Side-chain replacements in a minibinder against a nuclear transport factor 2 family protein

Our target is a nuclear transport factor 2 family protein from Piscirickettsiaceae.

Target sequence: MANHQRALNDYVSLYETMNLGDLGHLERFFASNARFKDPFNDVQGLDKIQRVFENMFSDLDYPTFSVDEAYLNDDIAYLKWRFNAQLKGKQILIVGLSRVVFNDQGLVSEHIDYWDASEQFYMKLPIIGAVLRFVQRKVSAS

Starting binder sequence: SSEDEADEAILEKAEEDLEILEAFGPNFYGNGPHASLARFLISLLRAMIEHLRKAIRRRRANR

Modelled complex:
Amino acid sequence: MANHQRALNDYVSLYETMNLGDLGHLERFFASNARFKDPFNDVQGLDKIQRVFENMFSDLDYPTFSVDEAYLNDDIAYLKWRFNAQLKGKQILIVGLSRVVFNDQGLVSEHIDYWDASEQFYMKLPIIGAVLRFVQRKVSAS
Amino acid sequence: SSEDEADEAILEKAEEDLEILEAFGPNFYGNGPHASLARFLISLLRAMIEHLRKAIRRRRANR
């Protein structure tokens, strides 16, 4: 039986120290058929997960994760994190939660991110954000 | 401001929106609702940008 606490610690360390060199070695952390889901991606398979991270490093400046909280219950972990990056000097800041499932070998078999794309991404866009703020005012209780 | 200045300001903001959206999805991964929304918004922004660029060029040609 794998030590899920060690698997979680290694996974957190991967997230907080990830660089392009790590992307060739993701099989150390993910099951080959792992599911990775966030607001923009719902993919299955290690090669597709690798592509998600490759795009992050290709398209953003200084992408970093900071894991503020990690809780483990048997084979399921919950992580609270902050993601920081820049795109042409504009700060991208996302605060989220992840539900992470480890298999019997201590590899991630499922990773699902929960964060508010409307508030933390779309509303910060100049044109799209203005439209969303208008809609929010129309449906808001206040 | 002049009509050209207003259109250029909107164009710059729309180009910023498009660039950020495309940074997260040059190869739209998965098929969830947010991926579909992002593709739709990119399409709308591209149409808006094309319209504004044509309008600005037309007004500059007439000066």

Every structure and binding outcome here is a computed prediction, with no experiment behind it.

1. We begin with D17W, in the binder's first helix. The aspartate lies against target L125, P126, I127 and I128, and hydrogen-bonds to the backbone of both isoleucines. This replacement is expected to lower affinity for the target sharply. No reliable bound arrangement emerges, probably because a bulky indole cannot reproduce those hydrogen bonds. The starting sequence remains our working design.

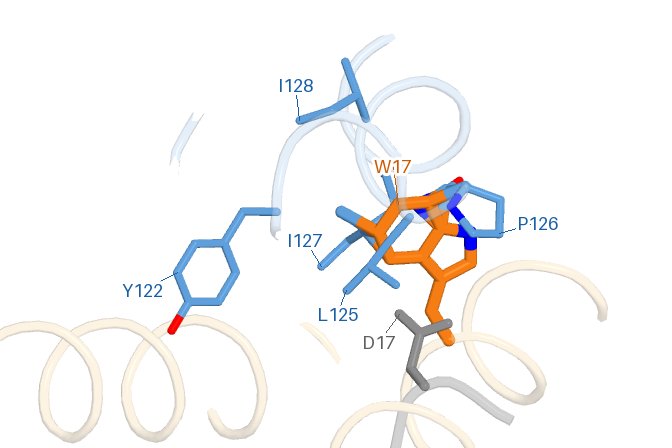
Binder replacement D17W, with the old side chain in gray, the new one in orange, and target Y122 and L125 through I128 in blue. These views use one predicted model apiece and draw its polar contacts as dashes; the discussion ignores those that don't recur across predictions.

2. Next is Y29E, in the binder's loop, where the tyrosine rests against target R51. With Y29E, predicted binding improves. We might imagine a salt bridge to that arginine, but the glutamate has no lasting contact with the target, so the contacts leave the gain unexplained. Y29E enters the working design.

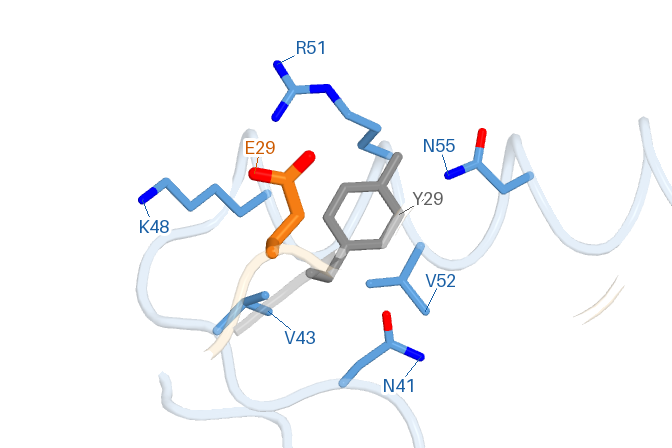
Binder replacement Y29E, with target residues including N41, K48 and R51.

3. Staying in the loop, we take H34L. The histidine touches target P39. H34L likely makes this a much looser binder than the working design, and the complex can no longer be modelled with confidence. Leucine lacks both the ring and the hydrogen-bonding groups of histidine, and either may matter. We keep histidine.

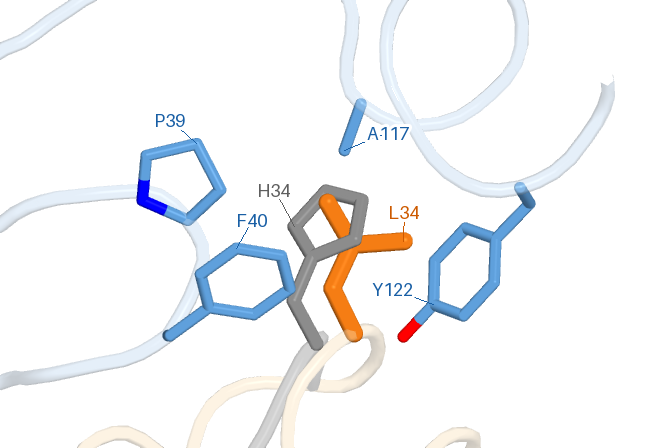
Binder replacement H34L, with target P39, F40, A117 and Y122.

4. This step is E29D, shortening a loop glutamate that has no stable partner on the target. When we try it, modelled binding holds about steady. The aspartate finds no stable partner either, which suggests that the reach of the acid matters little here. Glutamate stays.

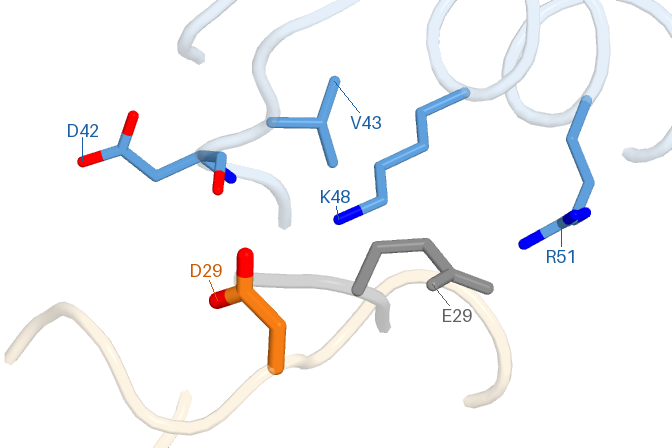
Binder replacement E29D, with target D42, V43, K48 and R51.

5. Next door in the loop comes F28P, at a phenylalanine that leans on target F40. The prediction classes this replacement as affinity-enhancing. The proline makes no persistent target contact, but binder P26 now meets target F40, and binder F24 reaches target F83 and I94, while binder L21 loses target L125. Proline restricts the backbone, so it may favor a loop shape that seats its neighbors better. We carry F28P forward alongside Y29E.

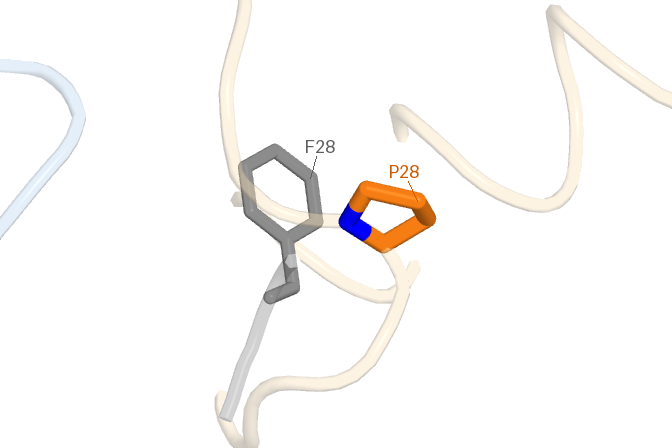
Binder replacement F28P, with the old binder superimposed on the new pose.

6. We return to the first helix for D17V. The aspartate now touches target L125, P126 and I127, and still bonds to the backbone of I127 and I128. D17V is expected to cost a great deal of affinity, and it yields no trustworthy pose. Valine's side chain cannot accept hydrogen bonds, and its branching suits helices poorly; both could contribute. We keep aspartate.

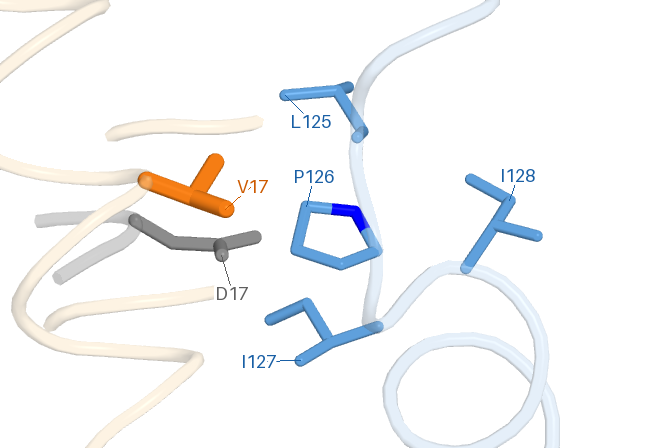
Binder replacement D17V, with target L125 through I128.

7. In the binder's second helix we have L45M, where the leucine sits against target I127 and I128. With L45M, computed binding weakens. Methionine touches the same pair. Elsewhere, binder L21 regains target L125 and binder E29 forms a salt bridge with target R51, but binder P26 leaves target F40. These mixed changes offer no clear explanation, though the more flexible side chain may fit less snugly. Leucine stays.

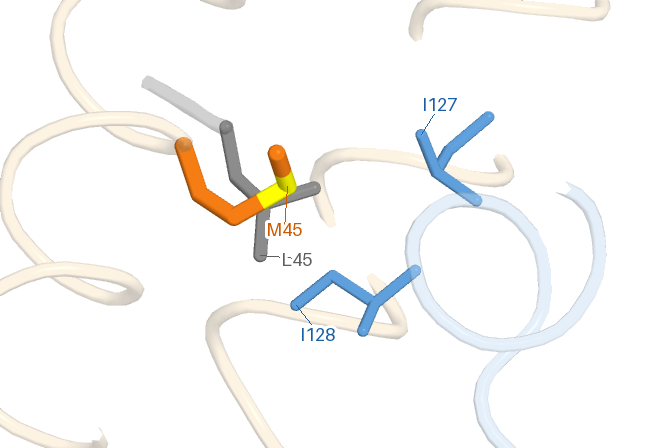
Binder replacement L45M, with target I127 and I128.

8. Now consider D17Q, which puts a longer, neutral amide in place of the acid bonded to the backbone of target I127 and I128. The result is likely a looser binder than the working design. Glutamine preserves those hydrogen bonds, but it no longer touches target P126. Neither do binder K13 and E16, and K13 also loses target I127. The bonded backbone lies at the start of a target helix, where negative charge is generally favorable, so the missing charge may be the cost. The working design is unchanged.

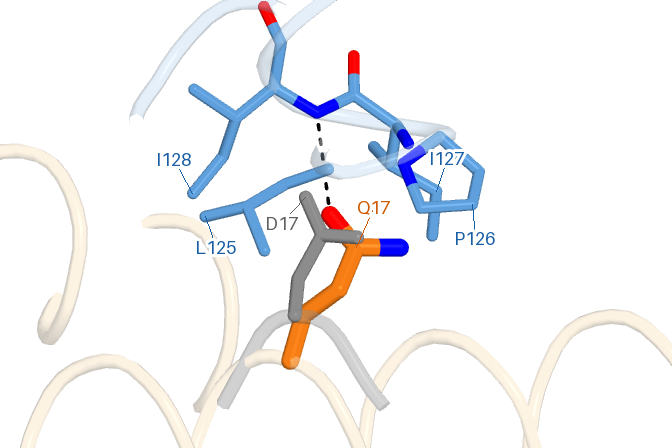
Binder replacement D17Q, with target L125 through I128.

9. G25V adds a side chain just past the binder's first helix, where the loop glycine only grazes target F40 and F121. We try it, and modelled binding drops. Valine gains no lasting contact. Binder A23 loses target L87 and binder F24 loses target F83, although binder L21 picks up target L125. Perhaps the turn needs glycine's backbone freedom to position the end of the helix. We retain glycine.

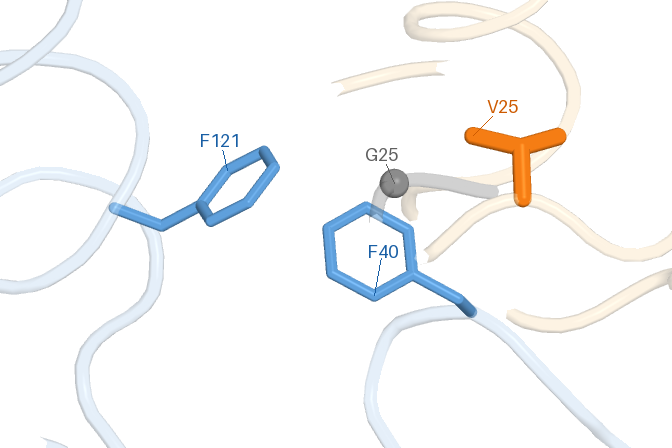
Binder replacement G25V, with target F40 and F121.

10. Earlier in the first helix comes I10T, at an isoleucine that just brushes target I127. This replacement is predicted to be strongly affinity-reducing. Threonine brushes the same residue, and the only contact lost is between binder F24 and target F83, which hardly explains so large an effect. A smaller, polar side chain might disturb the binder's own packing. Isoleucine stays.

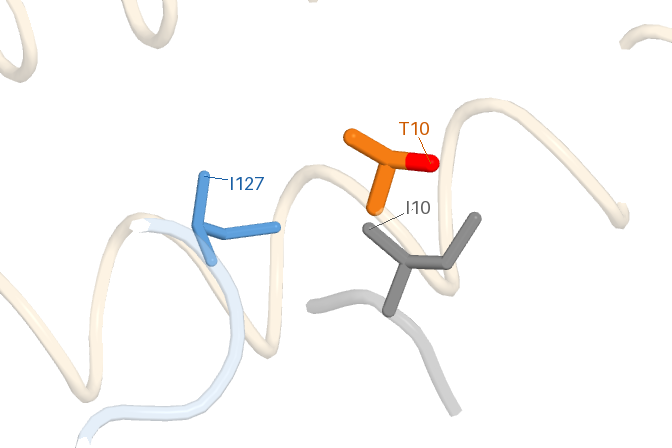
Binder replacement I10T, with target I127.

11. E19D shortens a first-helix glutamate that lies along target K88 and forms a salt bridge with it. E19D is expected to lower affinity for the target. The salt bridge survives, binder L21 gains target L125, and binder N27 hydrogen-bonds to target N41. However, binder A23 and P26 lose target L87 and F40, respectively. The shorter side chain may shift how the binder sits, so we stay with glutamate.

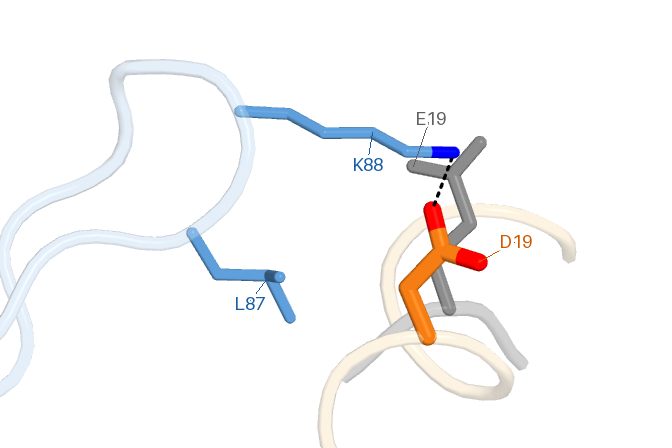
Binder replacement E19D, with target L87 and K88.

12. G25A adds just a methyl group to the loop glycine that skims target F40 and F121. With G25A, predicted binding weakens. The new alanine and binder A38 both contact target F40, while binder P26 loses it and binder A23 loses target L87. That last loss also occurs with valine, supporting the idea that a side chain here displaces the end of the helix. Glycine remains.

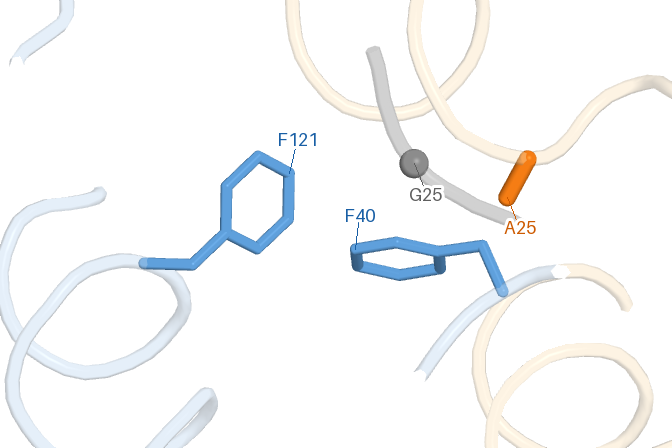
Binder replacement G25A, with target F40 and F121.

13. D17K reverses the charge of the binder residue that hydrogen-bonds to the backbone of target I127 and I128. It likely gives a far looser binder than the working design, and no dependable complex is predicted. Lysine's ammonium group cannot accept hydrogen bonds, and positive charge is presumably unwelcome at the start of the target helix. We keep aspartate.

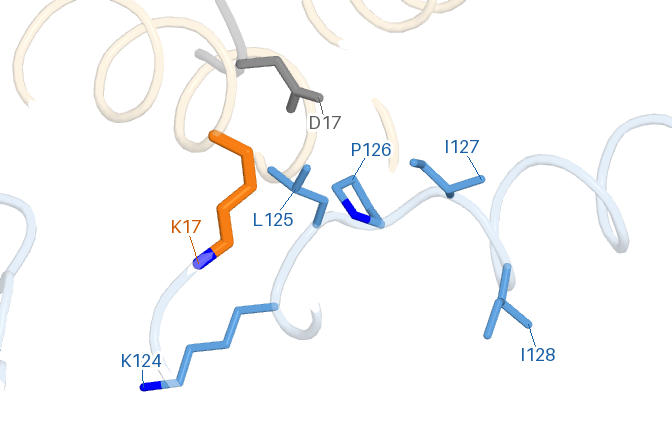
Binder replacement D17K, with target K124 through I128.

14. One turn along the first helix is L21N, where the leucine contacts target F121. On trying it, we see modelled binding drop steeply. Asparagine still touches that ring, so the contacts alone do not explain the result. A plausible cause is the cost of taking a polar amide out of water and into hydrophobic surroundings. The replacement is set aside.

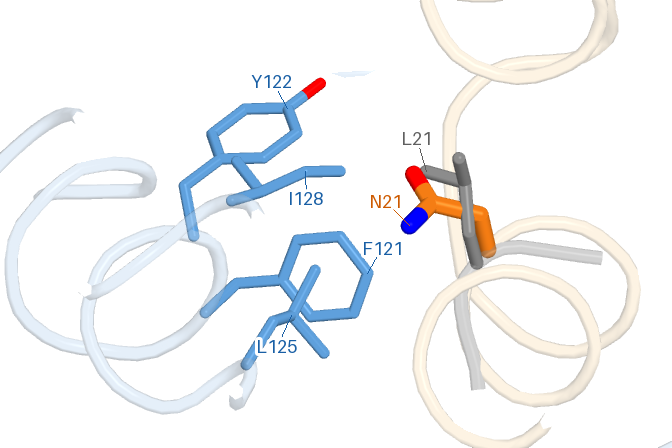
Binder replacement L21N, with target F121, Y122, L125 and I128.

15. E19M exchanges the glutamate paired with target K88 for an uncharged, flexible side chain. The prediction marks it as affinity-reducing. Methionine touches target L87 and K88 without a salt bridge, and binder P26 loses target F40. Charge is unlikely to be the whole story at this position, since E19D keeps the bridge and also fares worse. Glutamate stays.

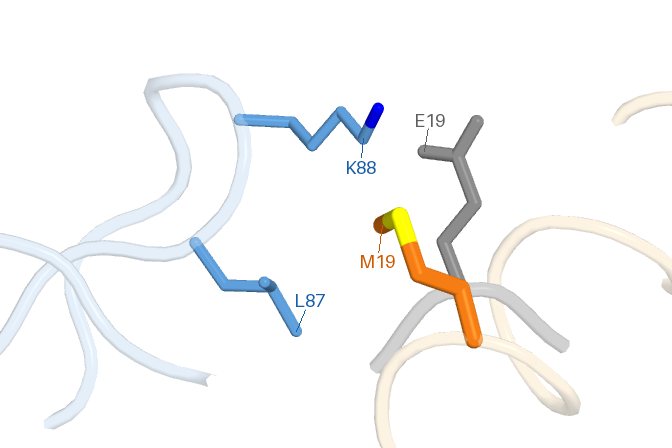
Binder replacement E19M, with target L87 and K88.

16. E19Y puts an aromatic ring in place of that same salt-bridge partner of target K88. It is expected to leave affinity roughly intact. Tyrosine lies against target L87 and K88, and binder H34 gains target F40. Added packing may offset the lost bridge. Unlike aspartate and methionine, tyrosine also preserves the contact between binder P26 and target F40. With no clear gain, we keep glutamate.

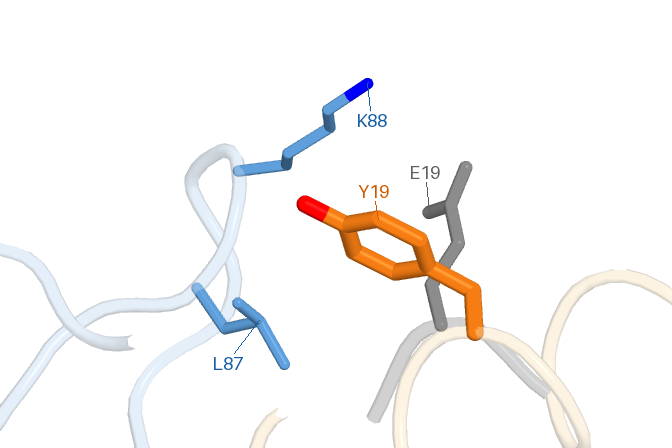
Binder replacement E19Y, with target L87 and K88.

17. D17E lengthens the acid that touches target L125, P126 and I127 and bonds to the backbone of I127 and I128. With D17E, computed binding holds about steady. Glutamate keeps all those interactions, although binder K13 and E16 lose the same contacts as with glutamine. Since glutamate and glutamine are similar in size, their different outcomes point to negative charge as the useful feature. Aspartate remains in the working design.

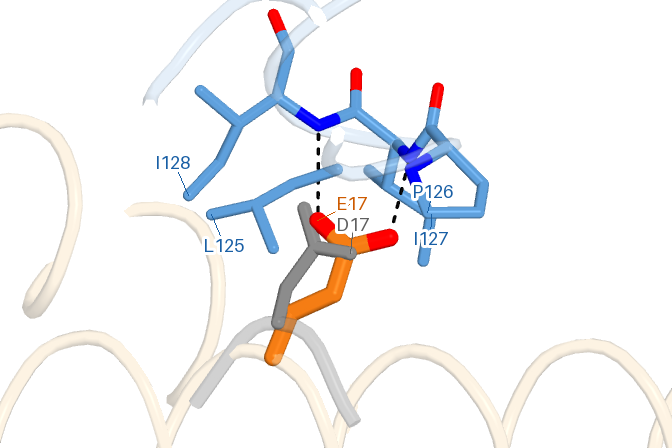
Binder replacement D17E, with target L125 through I128.

18. L21M places an unbranched hydrophobic side chain where the first-helix leucine meets target F121. L21M likely makes this a tighter binder than the working design. Methionine keeps target F121 and extends to L125 and I128, while binder P33 gains target F40, N41 and D42. Its length and flexibility probably let it cover this nonpolar patch more fully than leucine, without asparagine's polarity. We carry it forward.

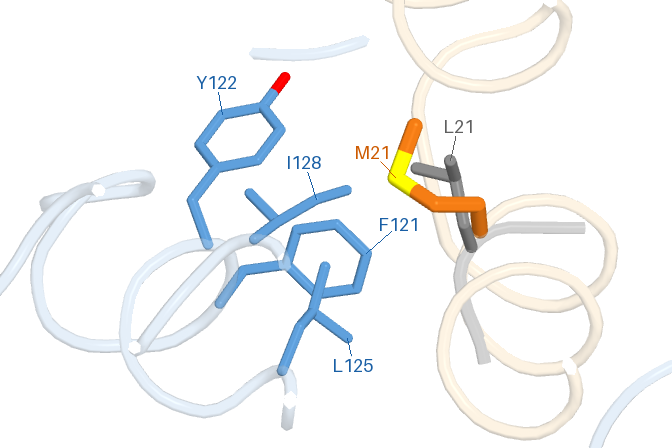
Binder replacement L21M, with target F121, Y122, L125 and I128.

The best design overall is therefore L21M+F28P+Y29E. It is predicted to bind far better than the starting design, and its interface is modelled with confidence.

Final binder sequence: SSEDEADEAILEKAEEDLEIMEAFGPNPEGNGPHASLARFLISLLRAMIEHLRKAIRRRRANR

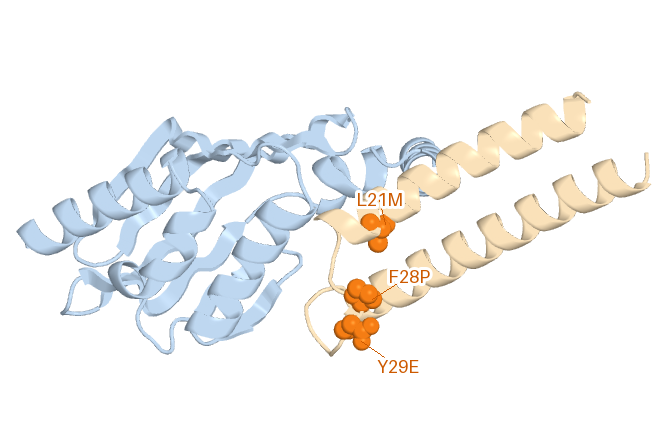
The whole final complex, with the target in pale blue, the binder in pale orange, and the side chains of L21M+F28P+Y29E as orange spheres.

So what does this target want from a binder? The predictions favor an acid at binder position 17, either aspartate or glutamate, to accept hydrogen bonds from the backbone of target I127 and I128. Beside it they favor a hydrophobic face, with binder M21 spanning target F121, L125 and I128. Binder I20 and F24 also meet target F121, and F24 reaches target F40, L60, F83, I92 and I94, though no step tests either position. From the second helix, binder L37, L41, L45 and M48 together cover target Y122, I127 and I128, with leucine preferred over methionine at 45.

Binder E16 and E19 form salt bridges with target K90 and K88, respectively, although tyrosine serves about as well at 19. In the binder's loop, the predictions favor glycine at 25, proline at 28, an acid at 29, and histidine at 34, which hydrogen-bonds to target Y122 in the final model.

They argue against neutral or positive side chains at binder position 17, small polar ones at 10 and 21, aspartate or methionine at 19, leucine at 34, and even a methyl group at 25.